The target is a non-specific serine/threonine protein kinase from Eupercaria, possibly just one domain of it: MAVFKPENVEDFYEIGEVLGSGHFAQVRKVRERATGTYWAGKFLKIRKNTCSRLGLDRSRLEEEVDILHAIQHPNIITLKDVFESRAEVVLVLEL

Our starting binder is a nanobody, numbered sequentially along its chain: QVQLVESGGGLVQAGDSLRVSCAGSGFTFSRYEMGWFRQAPGKEREFVASISIVGSTDYADSVRGRFTISRDNAESMMYLQMNSLKPEDTAVYYCAAEKFPLTLRLDEGLGHYWGQGTQVTVSS

The two are predicted to dock like this:
């Protein structure tokens, strides 16, 4: 099971230039502070309860993250980290 | 050079089935979230269906139960099987690829690559 970390992503990654922006997400280039390695940070807007119609379904996202996290194939993009705040999930993905 | 090329569109009668295809080249197909959008004359482009890198699918409510998206990563192909077609399905159908996965539904603003479209016309 993948862990949605409650820590602040900025404590572990330096947030850099925007690589793309959409309706539900923004993708930025991020640098891992511990290694200097670059990743893609995908900042997703998340709907955490049934009273809100904004953002993506949190429970559905968790299901997809669990599937991707369990897969270890050279042709499947690597999911490095997952961070969660109030209404946002940050996925750290292979560039 | 990245390319997405749609094919298989045409003129059909209401109630008919049609399959449209999207061929990808110039990128590692299996690493991309893939999907279909459509645009009818005078309307904004709208989401139709998407398929994730792990095979999970999502559909617009207007097509759910009638359309089936699939992908063949070995052949770098994506398909949209359209059953029980209605005149309101008439549109240009575009395939799209999103590089960074897990938006749950293909995000039009994050579409990295787009095809030129294939016309589907459903007469009554």
């Amino acid at each position: 099971m993948a862990v949605f970390k409650p820590e602040n992503v900025e404590d572990f990654y330096e947030i850099g230039e925007v690589l793309g922006s959409g309706h539900f997400a923004q993708v930025r280039k991020v640098r891992e502070r511990a290694t200097g390695t670059y990743w893609a940070g995908k900042f997703l807007k998340i709907r955490k309860n049934t009273c809100s119609r904004l953002g993506l379904d949190r429970s559905r996202l968790e299901e997809e993250v669990d599937i991707l996290h369990a897969i270890q194939h050279p042709n499947i993009i690597t999911l490095k980290d997952v961070f969660e705040s109030r209404a946002e999930v940050v996925l750290v993905l292979e560039l | 050079q990245v390319q997405l090329v749609e094919s298989g569109g045409g003129l059909v009668q209401a109630g008919d089935s049609l399959r449209v295809s999207c061929a990808g080249s110039g990128f590692t197909f299996s690493r991309y979230e893939m999907g279909w959008f459509r645009q009818a004359p005078g309307k904004e482009r709208e989401f139709v269906a998407s398929i994730s890198i792990v095979g999970s699918t999502d559909y617009a409510d207007s097509v759910r139960g009638r359309f089936t998206i699939s992908r063949d990563n070995a052949e770098s192909m994506m398909y949209l099987q359209m059953n029980s077609l209605k005149p309101e399905d008439t549109a240009v159908y575009y395939c799209a690829a999103e590089k960074f996965p897990l938006t749950l539904r293909l995000d039009e603003g994050l579409g990295h690559y787009w095809g030129q479209g294939t016309q589907v016309t459903v007469s009554s």

The site has a helical side, running from the target's Arg60 to Leu68, and a stretch of strand and loop from Leu19 to Val27. Between them lie Lys42 and nonpolar residues such as Ala40, Ile77 and Leu93. The nanobody's CDR3 spans this surface, CDR2 meets the helix, and CDR1 reaches the target's Asn75 and Glu94. Every structure and change in binding we'll see is computed, and none has been measured.

## Mutant 1: F100H and D107E

We begin in CDR3 with F100H and D107E, and get a poorer predicted binder than the starting design, our current lead. The binder's Phe100 rests against the target's Val27, Ala40 and Leu95. Histidine gives up Leu95 and hydrogen-bonds to the Glu94 backbone, while Glu107 keeps aspartate's hold on the target's Gly22–Phe24 loop. A polar ring may suit that greasy patch less well, though either swap could be responsible.

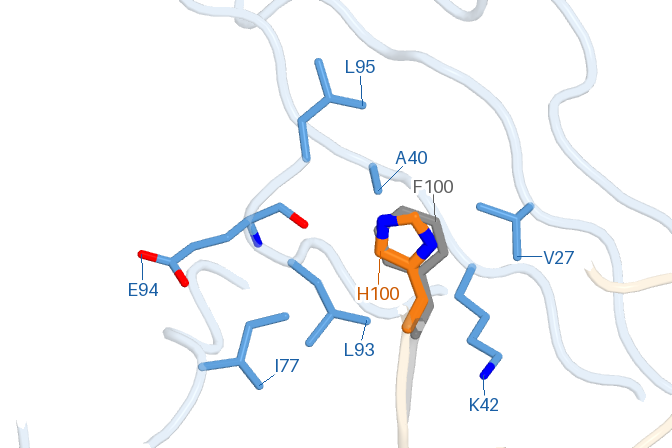
F100H near the target's Val27, Ala40, Glu94 and Leu95, with the old side chain gray, the new one orange and target residues blue. The close-ups each come from a single predicted structure, whose polar contacts are dashed; the discussion ignores those that don't recur across predictions.

## Mutant 2: V54K and E98Y

V54K with E98Y is predicted to impair binding severely. The binder's Val54, in CDR2, lies on the target's Ile67 and Leu68, and its Glu98, in CDR3, forms a salt bridge with the target's Lys42. No reliable pose emerges, so we can only infer that adding a charge at a nonpolar spot, removing a charge pair, or both, is costly.

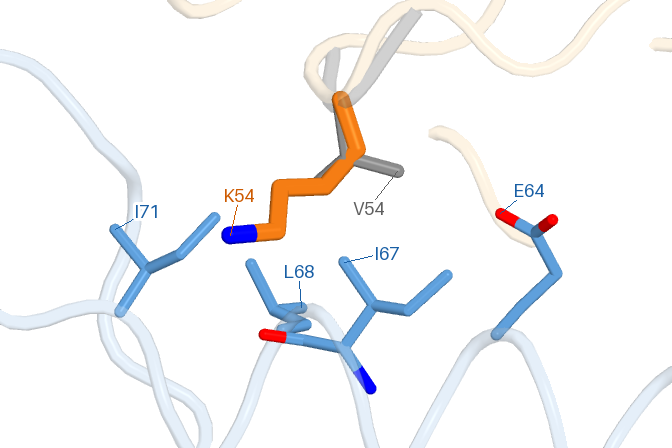
V54K, overlaid on the earlier pose, beside the target's Ile67 and Leu68.

## Mutant 3: E98L and L110R

Combining E98L and L110R gives a much poorer predicted binder, which cannot be placed with confidence. Leucine cannot replace the salt bridge to the target's Lys42. Arginine, meanwhile, brings a positive charge where the binder's Leu110 covered the target's Gly20–Gly22, Ala25 and Val27.

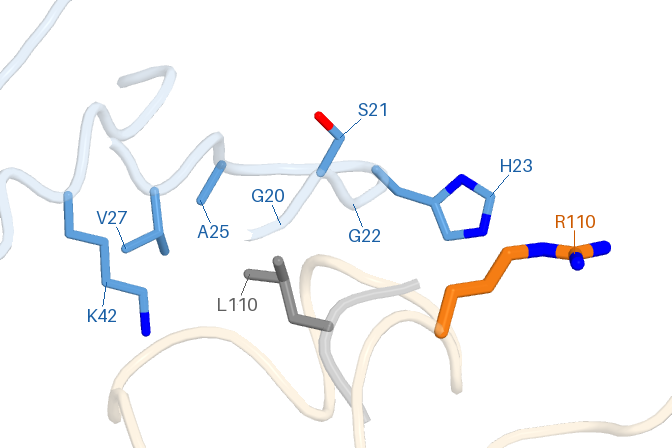
L110R, overlaid on the earlier pose, near the target's Gly20–His23, Ala25 and Val27.

## Mutant 4: R31L and E108N

The calculation strongly disfavors R31L with E108N, and the binding geometry is left uncertain. In CDR1, the binder's Arg31 touches the target's Ile77 and pairs with Glu94, whereas the binder's Glu108 has no lasting contact. That makes the lost arginine the likelier cause.

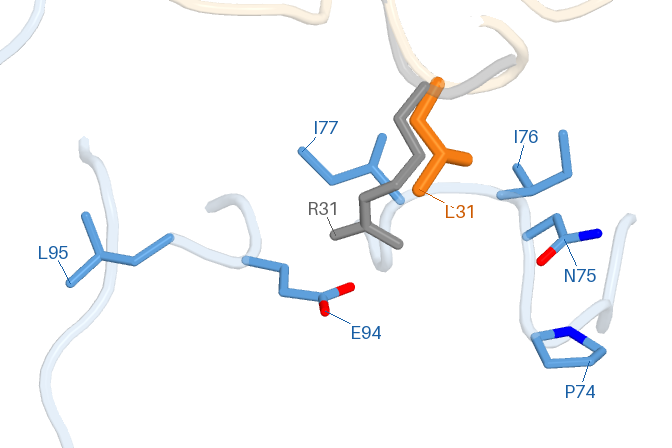
R31L, overlaid on the earlier pose, near the target's Ile77 and Glu94.

## Mutant 5: P101R and D107K

With P101R and D107K, we expect a far weaker binder. The binder's Pro101 touches the target's Ile77 and makes a backbone hydrogen bond to Lys42, while its Asp107 bonds to the backbone of His23 and Phe24. There is no trustworthy pose, but arginine may be repelled by Lys42, and lysine cannot accept hydrogen bonds as aspartate does.

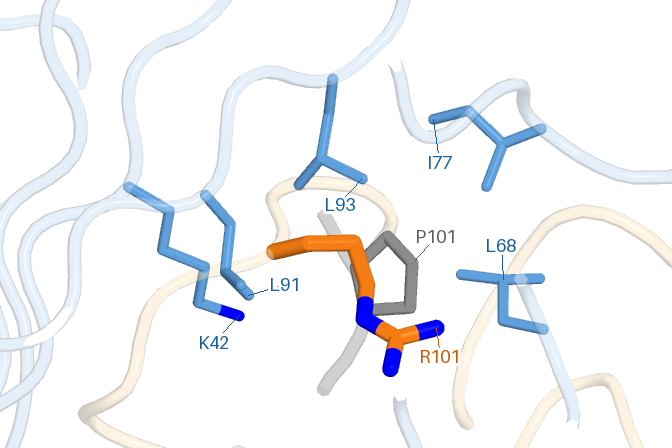
P101R, overlaid on the earlier pose, near the target's Lys42, Ile77 and Leu93.

## Mutant 6: L104P and H112S

L104P with H112S leaves predicted binding about the same, so the current lead stays. The binder's Leu104 lies along the target's Arg60, Leu61 and Glu64, with a backbone hydrogen bond to Arg60. Proline trades all that for the target's Leu56, and binder position 112 makes no steady contact either way. The contacts don't explain why this costs so little.

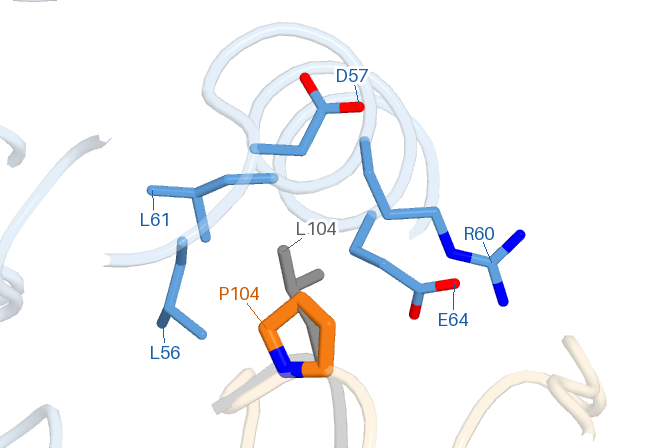
L104P beside the target's Leu56, Arg60, Leu61 and Glu64.

## Mutant 7: F100P and P101L

F100P with P101L is far inferior by the score, and yields no dependable pose. Both original residues hydrogen-bond through their backbones to the target's Lys42. Shifting the proline probably reshapes this part of CDR3, and it also removes the ring that lay against the target's Val27 and Ala40.

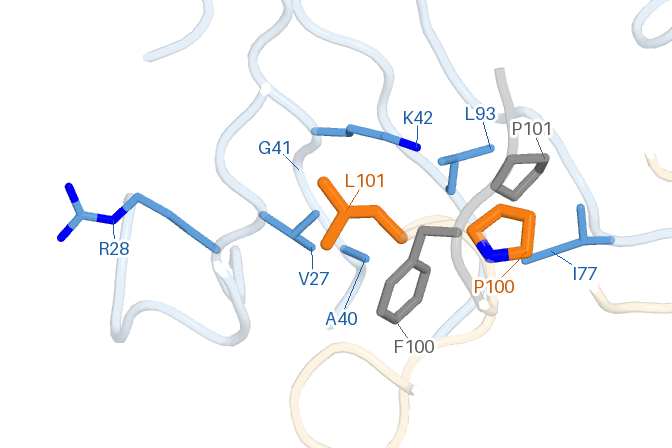
F100P and P101L, overlaid on the earlier pose, near the target's Val27, Ala40, Lys42 and Ile77.

## Mutant 8: V54F and L110V

V54F with L110V is predicted to improve binding, and becomes the current lead. The binder's Phe54 keeps the target's Ile67 and Leu68 and extends to Glu64 and Ile71, while the binder's Ser56 and Thr57 gain hydrogen bonds to Arg60. Val110 covers less than leucine did, retaining the target's Ser21 and Ala25. The broader coverage of the helix is the likely benefit, though the swaps aren't tested apart.

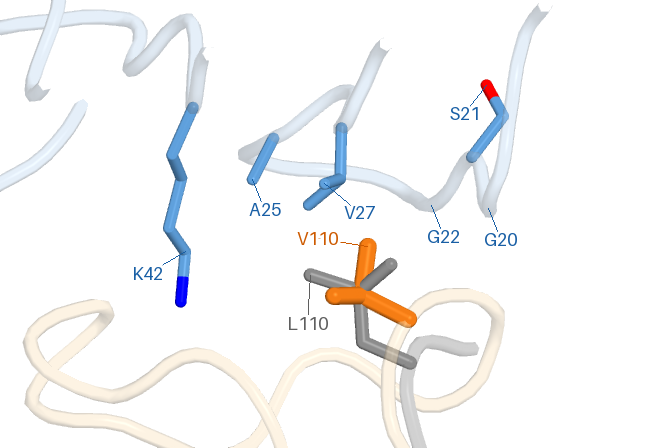
L110V beside the target's Gly20–Gly22, Ala25 and Val27.

## Mutant 9: L102W and G109T

Next come L102W and G109T, which make a much poorer predicted binder. The binder's Leu102 nestles among the target's Glu64, Val65, Leu68 and Leu91. Tryptophan adds Ile77, Leu79 and Leu93 but leaves Glu64, and the binder's Ser56 and Leu104 lose backbone bonds to Arg60. Its bulk may displace the neighboring loops. Thr109, like glycine, only grazes the target.

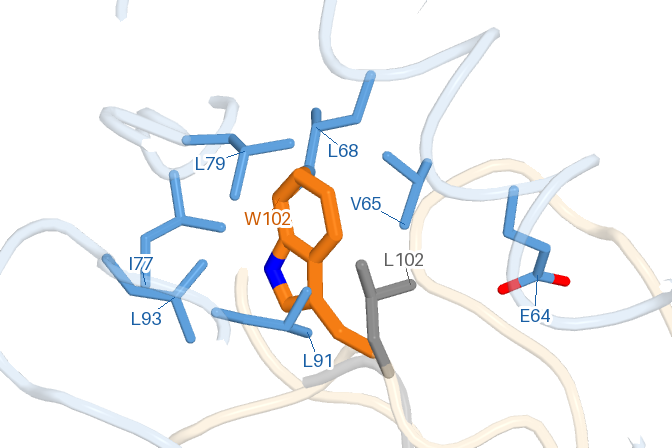
L102W among the target's Val65, Leu68, Ile77, Leu79, Leu91 and Leu93.

## Mutant 10: E98Y and L104V

The pair E98Y and L104V is strongly disfavored by the calculation. Tyr98 finds no stable partner, and Val104 touches the target's Leu56 and Leu61 but releases Arg60 and Glu64. Since proline was tolerated at 104, the missing salt bridge to the target's Lys42 is the stronger suspect.

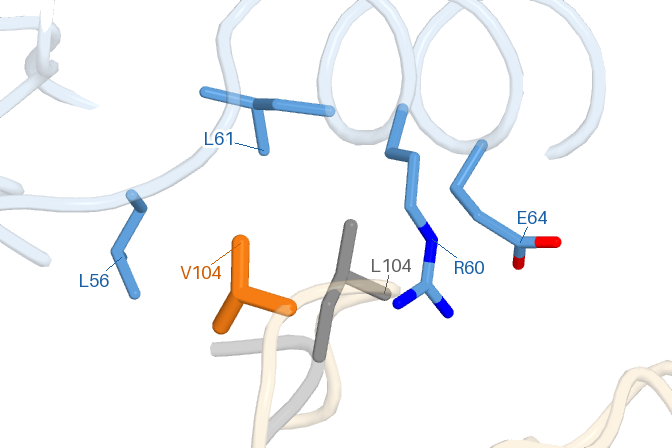
L104V near the target's Leu56, Arg60, Leu61 and Glu64.

## Mutant 11: E98M and L104I

E98M with L104I is expected to be a far weaker binder. Uncharged Met98 only brushes the target's Lys42, Ile104 makes no persistent contact, and the binder's Ser56 lets go of Arg60. Every replacement of Glu98 so far has come with a large predicted loss, though always alongside another swap.

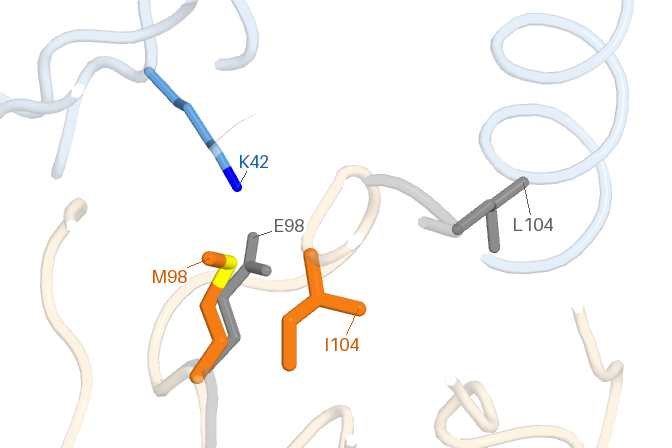
L104I and E98M with the target's Lys42, the old binder overlaid on the new pose.

## Mutant 12: T28N and L102F

Putting T28N together with L102F is predicted to impair binding greatly. Phe102 keeps leucine's partners and adds the target's Leu61. In CDR1, however, Asn28 hardly reaches the target's Asn75, which threonine lay against, and the binder's Ser30 loses its hydrogen bond there. Either swap might shift the fit, and extra contact at 102 is no guarantee of a gain.

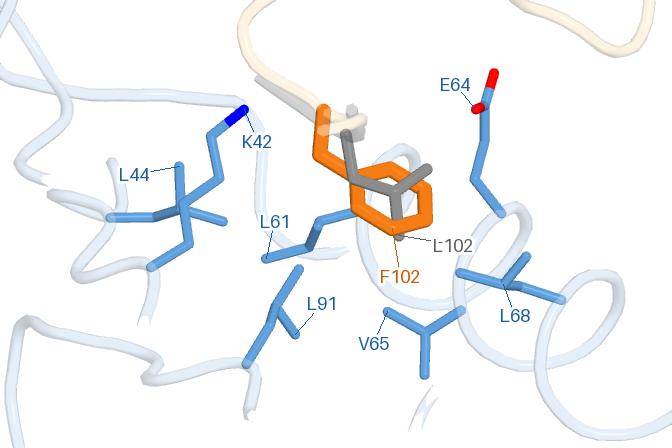
L102F among the target's Leu61, Glu64, Val65, Leu68 and Leu91.

## Mutant 13: T103F and G109S

T103F with G109S is inferior by the score. The binder's Thr103 hydrogen-bonds to the target's Lys42. Phenylalanine instead leans on Ala25, Lys42 and Leu44, and the salt bridge from the binder's Glu98 disappears. Ser109 remains marginal to the interface. Nonpolar contact seems an incomplete substitute for the lysine's polar partners.

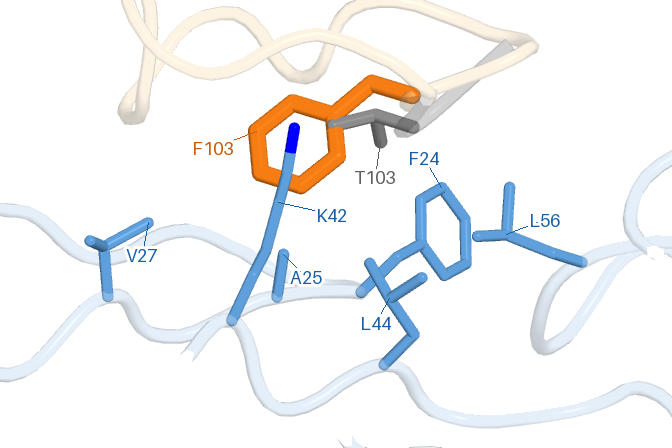
T103F beside the target's Ala25, Lys42 and Leu44.

## Mutant 14: T103R and G109A

For T103R with G109A, the result is a much poorer predicted binder. Arg103 loses threonine's bond to the target's Lys42 and settles nowhere, plausibly because like charges repel. Ala109 just skims the target's Ser21 and Gly22, and CDR2 loses contact with Glu64.

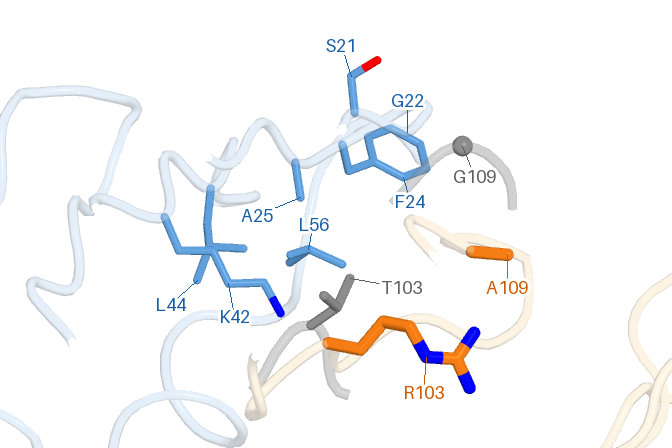
T103R and G109A near the target's Ser21, Gly22 and Lys42.

## Mutant 15: F100L and D107E

The calculation heavily disfavors F100L with D107E. Leu100 keeps the target's Val27 and Ala40, gaining Leu93 but losing Leu95. Glu107 reproduces aspartate's contacts, yet the binder's backbone bonds from Ser56 and Leu104 to the target's Arg60 vanish. Position 100 may need a large ring, but D107E was also in the first mutant and could contribute to both losses.

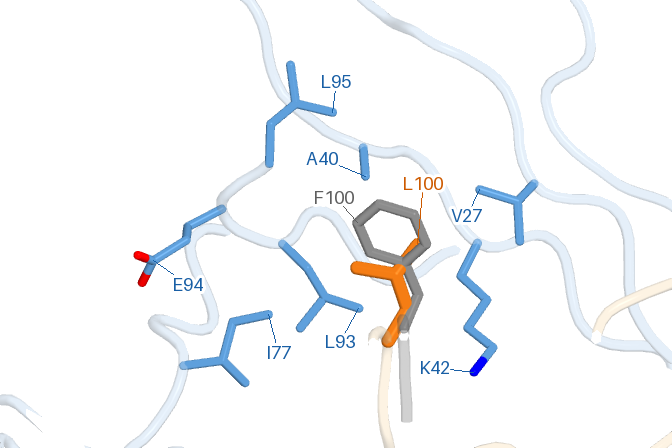
F100L near the target's Val27, Ala40, Leu93 and Leu95.

## Mutant 16: F54K and G109Q

We expect a much weaker binder from F54K with G109Q. Lys54 still reaches the target's Ile67 and Ile71, but abandons Glu64 and Leu68, and the binder's Ser56 detaches from Arg60. Gln109 scarcely meets the target's Ser21. A flexible, charged chain probably covers this helix face poorly.

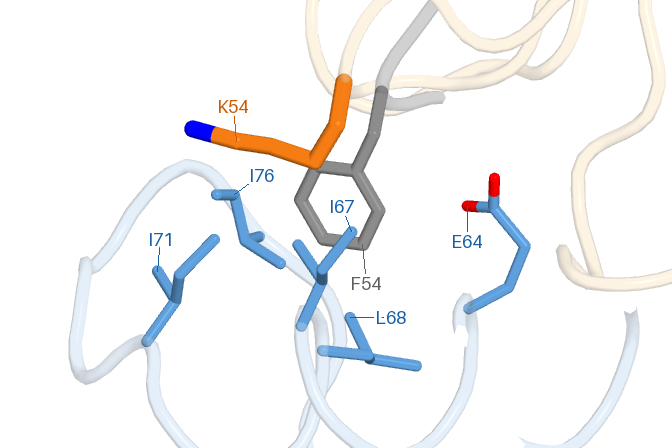
F54K beside the target's Glu64, Ile67, Leu68 and Ile71.

## Mutant 17: F54L and L104I

F54L with L104I is far inferior by the score. Leu54 holds the target's Glu64 and Ile67 but misses Leu68 and Ile71. Ile104 touches only the target's Arg60, without the backbone bond. Being nonpolar may not be enough at 54, although the isoleucine could share the blame.

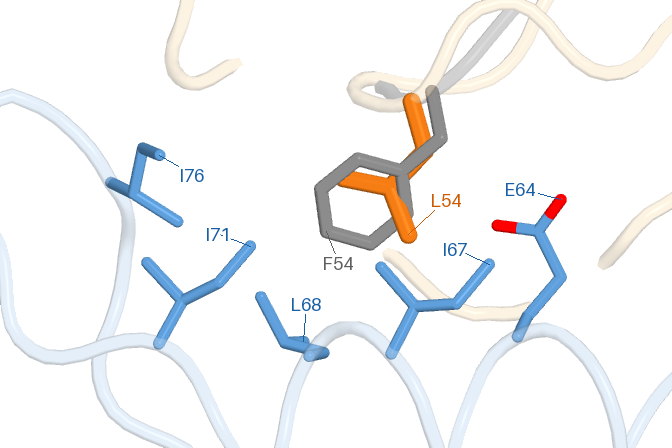
F54L beside the target's Glu64, Ile67, Leu68 and Ile71.

## Mutant 18: F100Y and V110L

F100Y with V110L is a better predicted binder, and takes over as the current lead. Tyr100 keeps phenylalanine's contacts and adds the target's Ile77 and Leu93. Restoring Leu110 recovers the target's Gly20 and Val27, and the binder's Thr103 again touches Phe24. Both swaps broaden the packing, so we can't credit either alone.

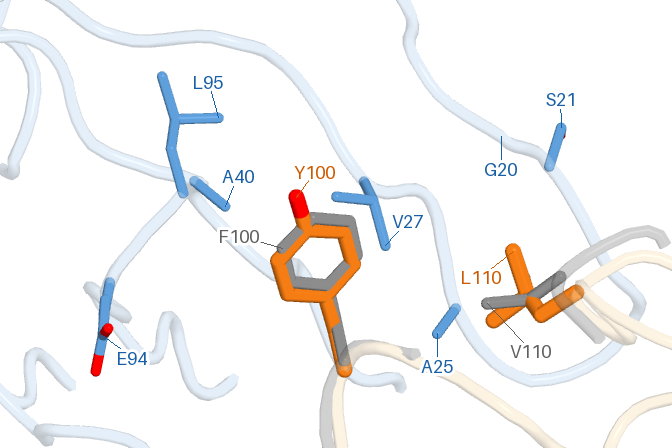
F100Y and V110L near the target's Gly20, Ala25, Val27, Ala40 and Leu95.

## What this target wants

That mutant is the best overall, differing from the start by V54F and F100Y: QVQLVESGGGLVQAGDSLRVSCAGSGFTFSRYEMGWFRQAPGKEREFVASISIFGSTDYADSVRGRFTISRDNAESMMYLQMNSLKPEDTAVYYCAAEKYPLTLRLDEGLGHYWGQGTQVTVSS

It is predicted to bind better than the starting design, with moderate confidence in the modelled interface.

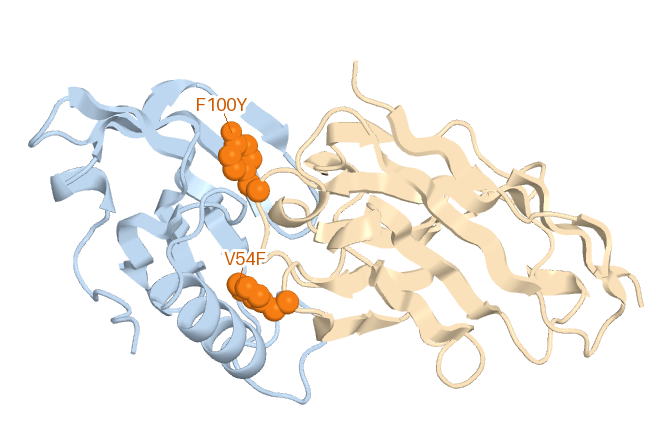
The final complex, with the target pale blue, the binder pale orange and side chains that differ from the start as orange spheres.

Bearing in mind that the swaps all came in pairs, the predictions favor aromatic rings at two binder positions: phenylalanine at 54, across the target's helix, and tyrosine at 100, over the patch around Ala40 and Leu93. They favor leucine at 102 against the helix, and a nonpolar side chain at 110 near Ala25.

On the polar side, they favor keeping the binder's Glu98, Thr103 and the backbone of residues 100 and 101 around the target's Lys42. The binder's Arg31 stays paired with the target's Glu94, and its Asp107 with the His23–Ala25 backbone.

They disfavor mutants that lose those salt bridges, add positive charge near Lys42 or on the nonpolar patches, move the binder's Pro101, enlarge its Leu102 or replace its Gly109. Added contacts at one position are worth weighing against what the rest of the interface gives up.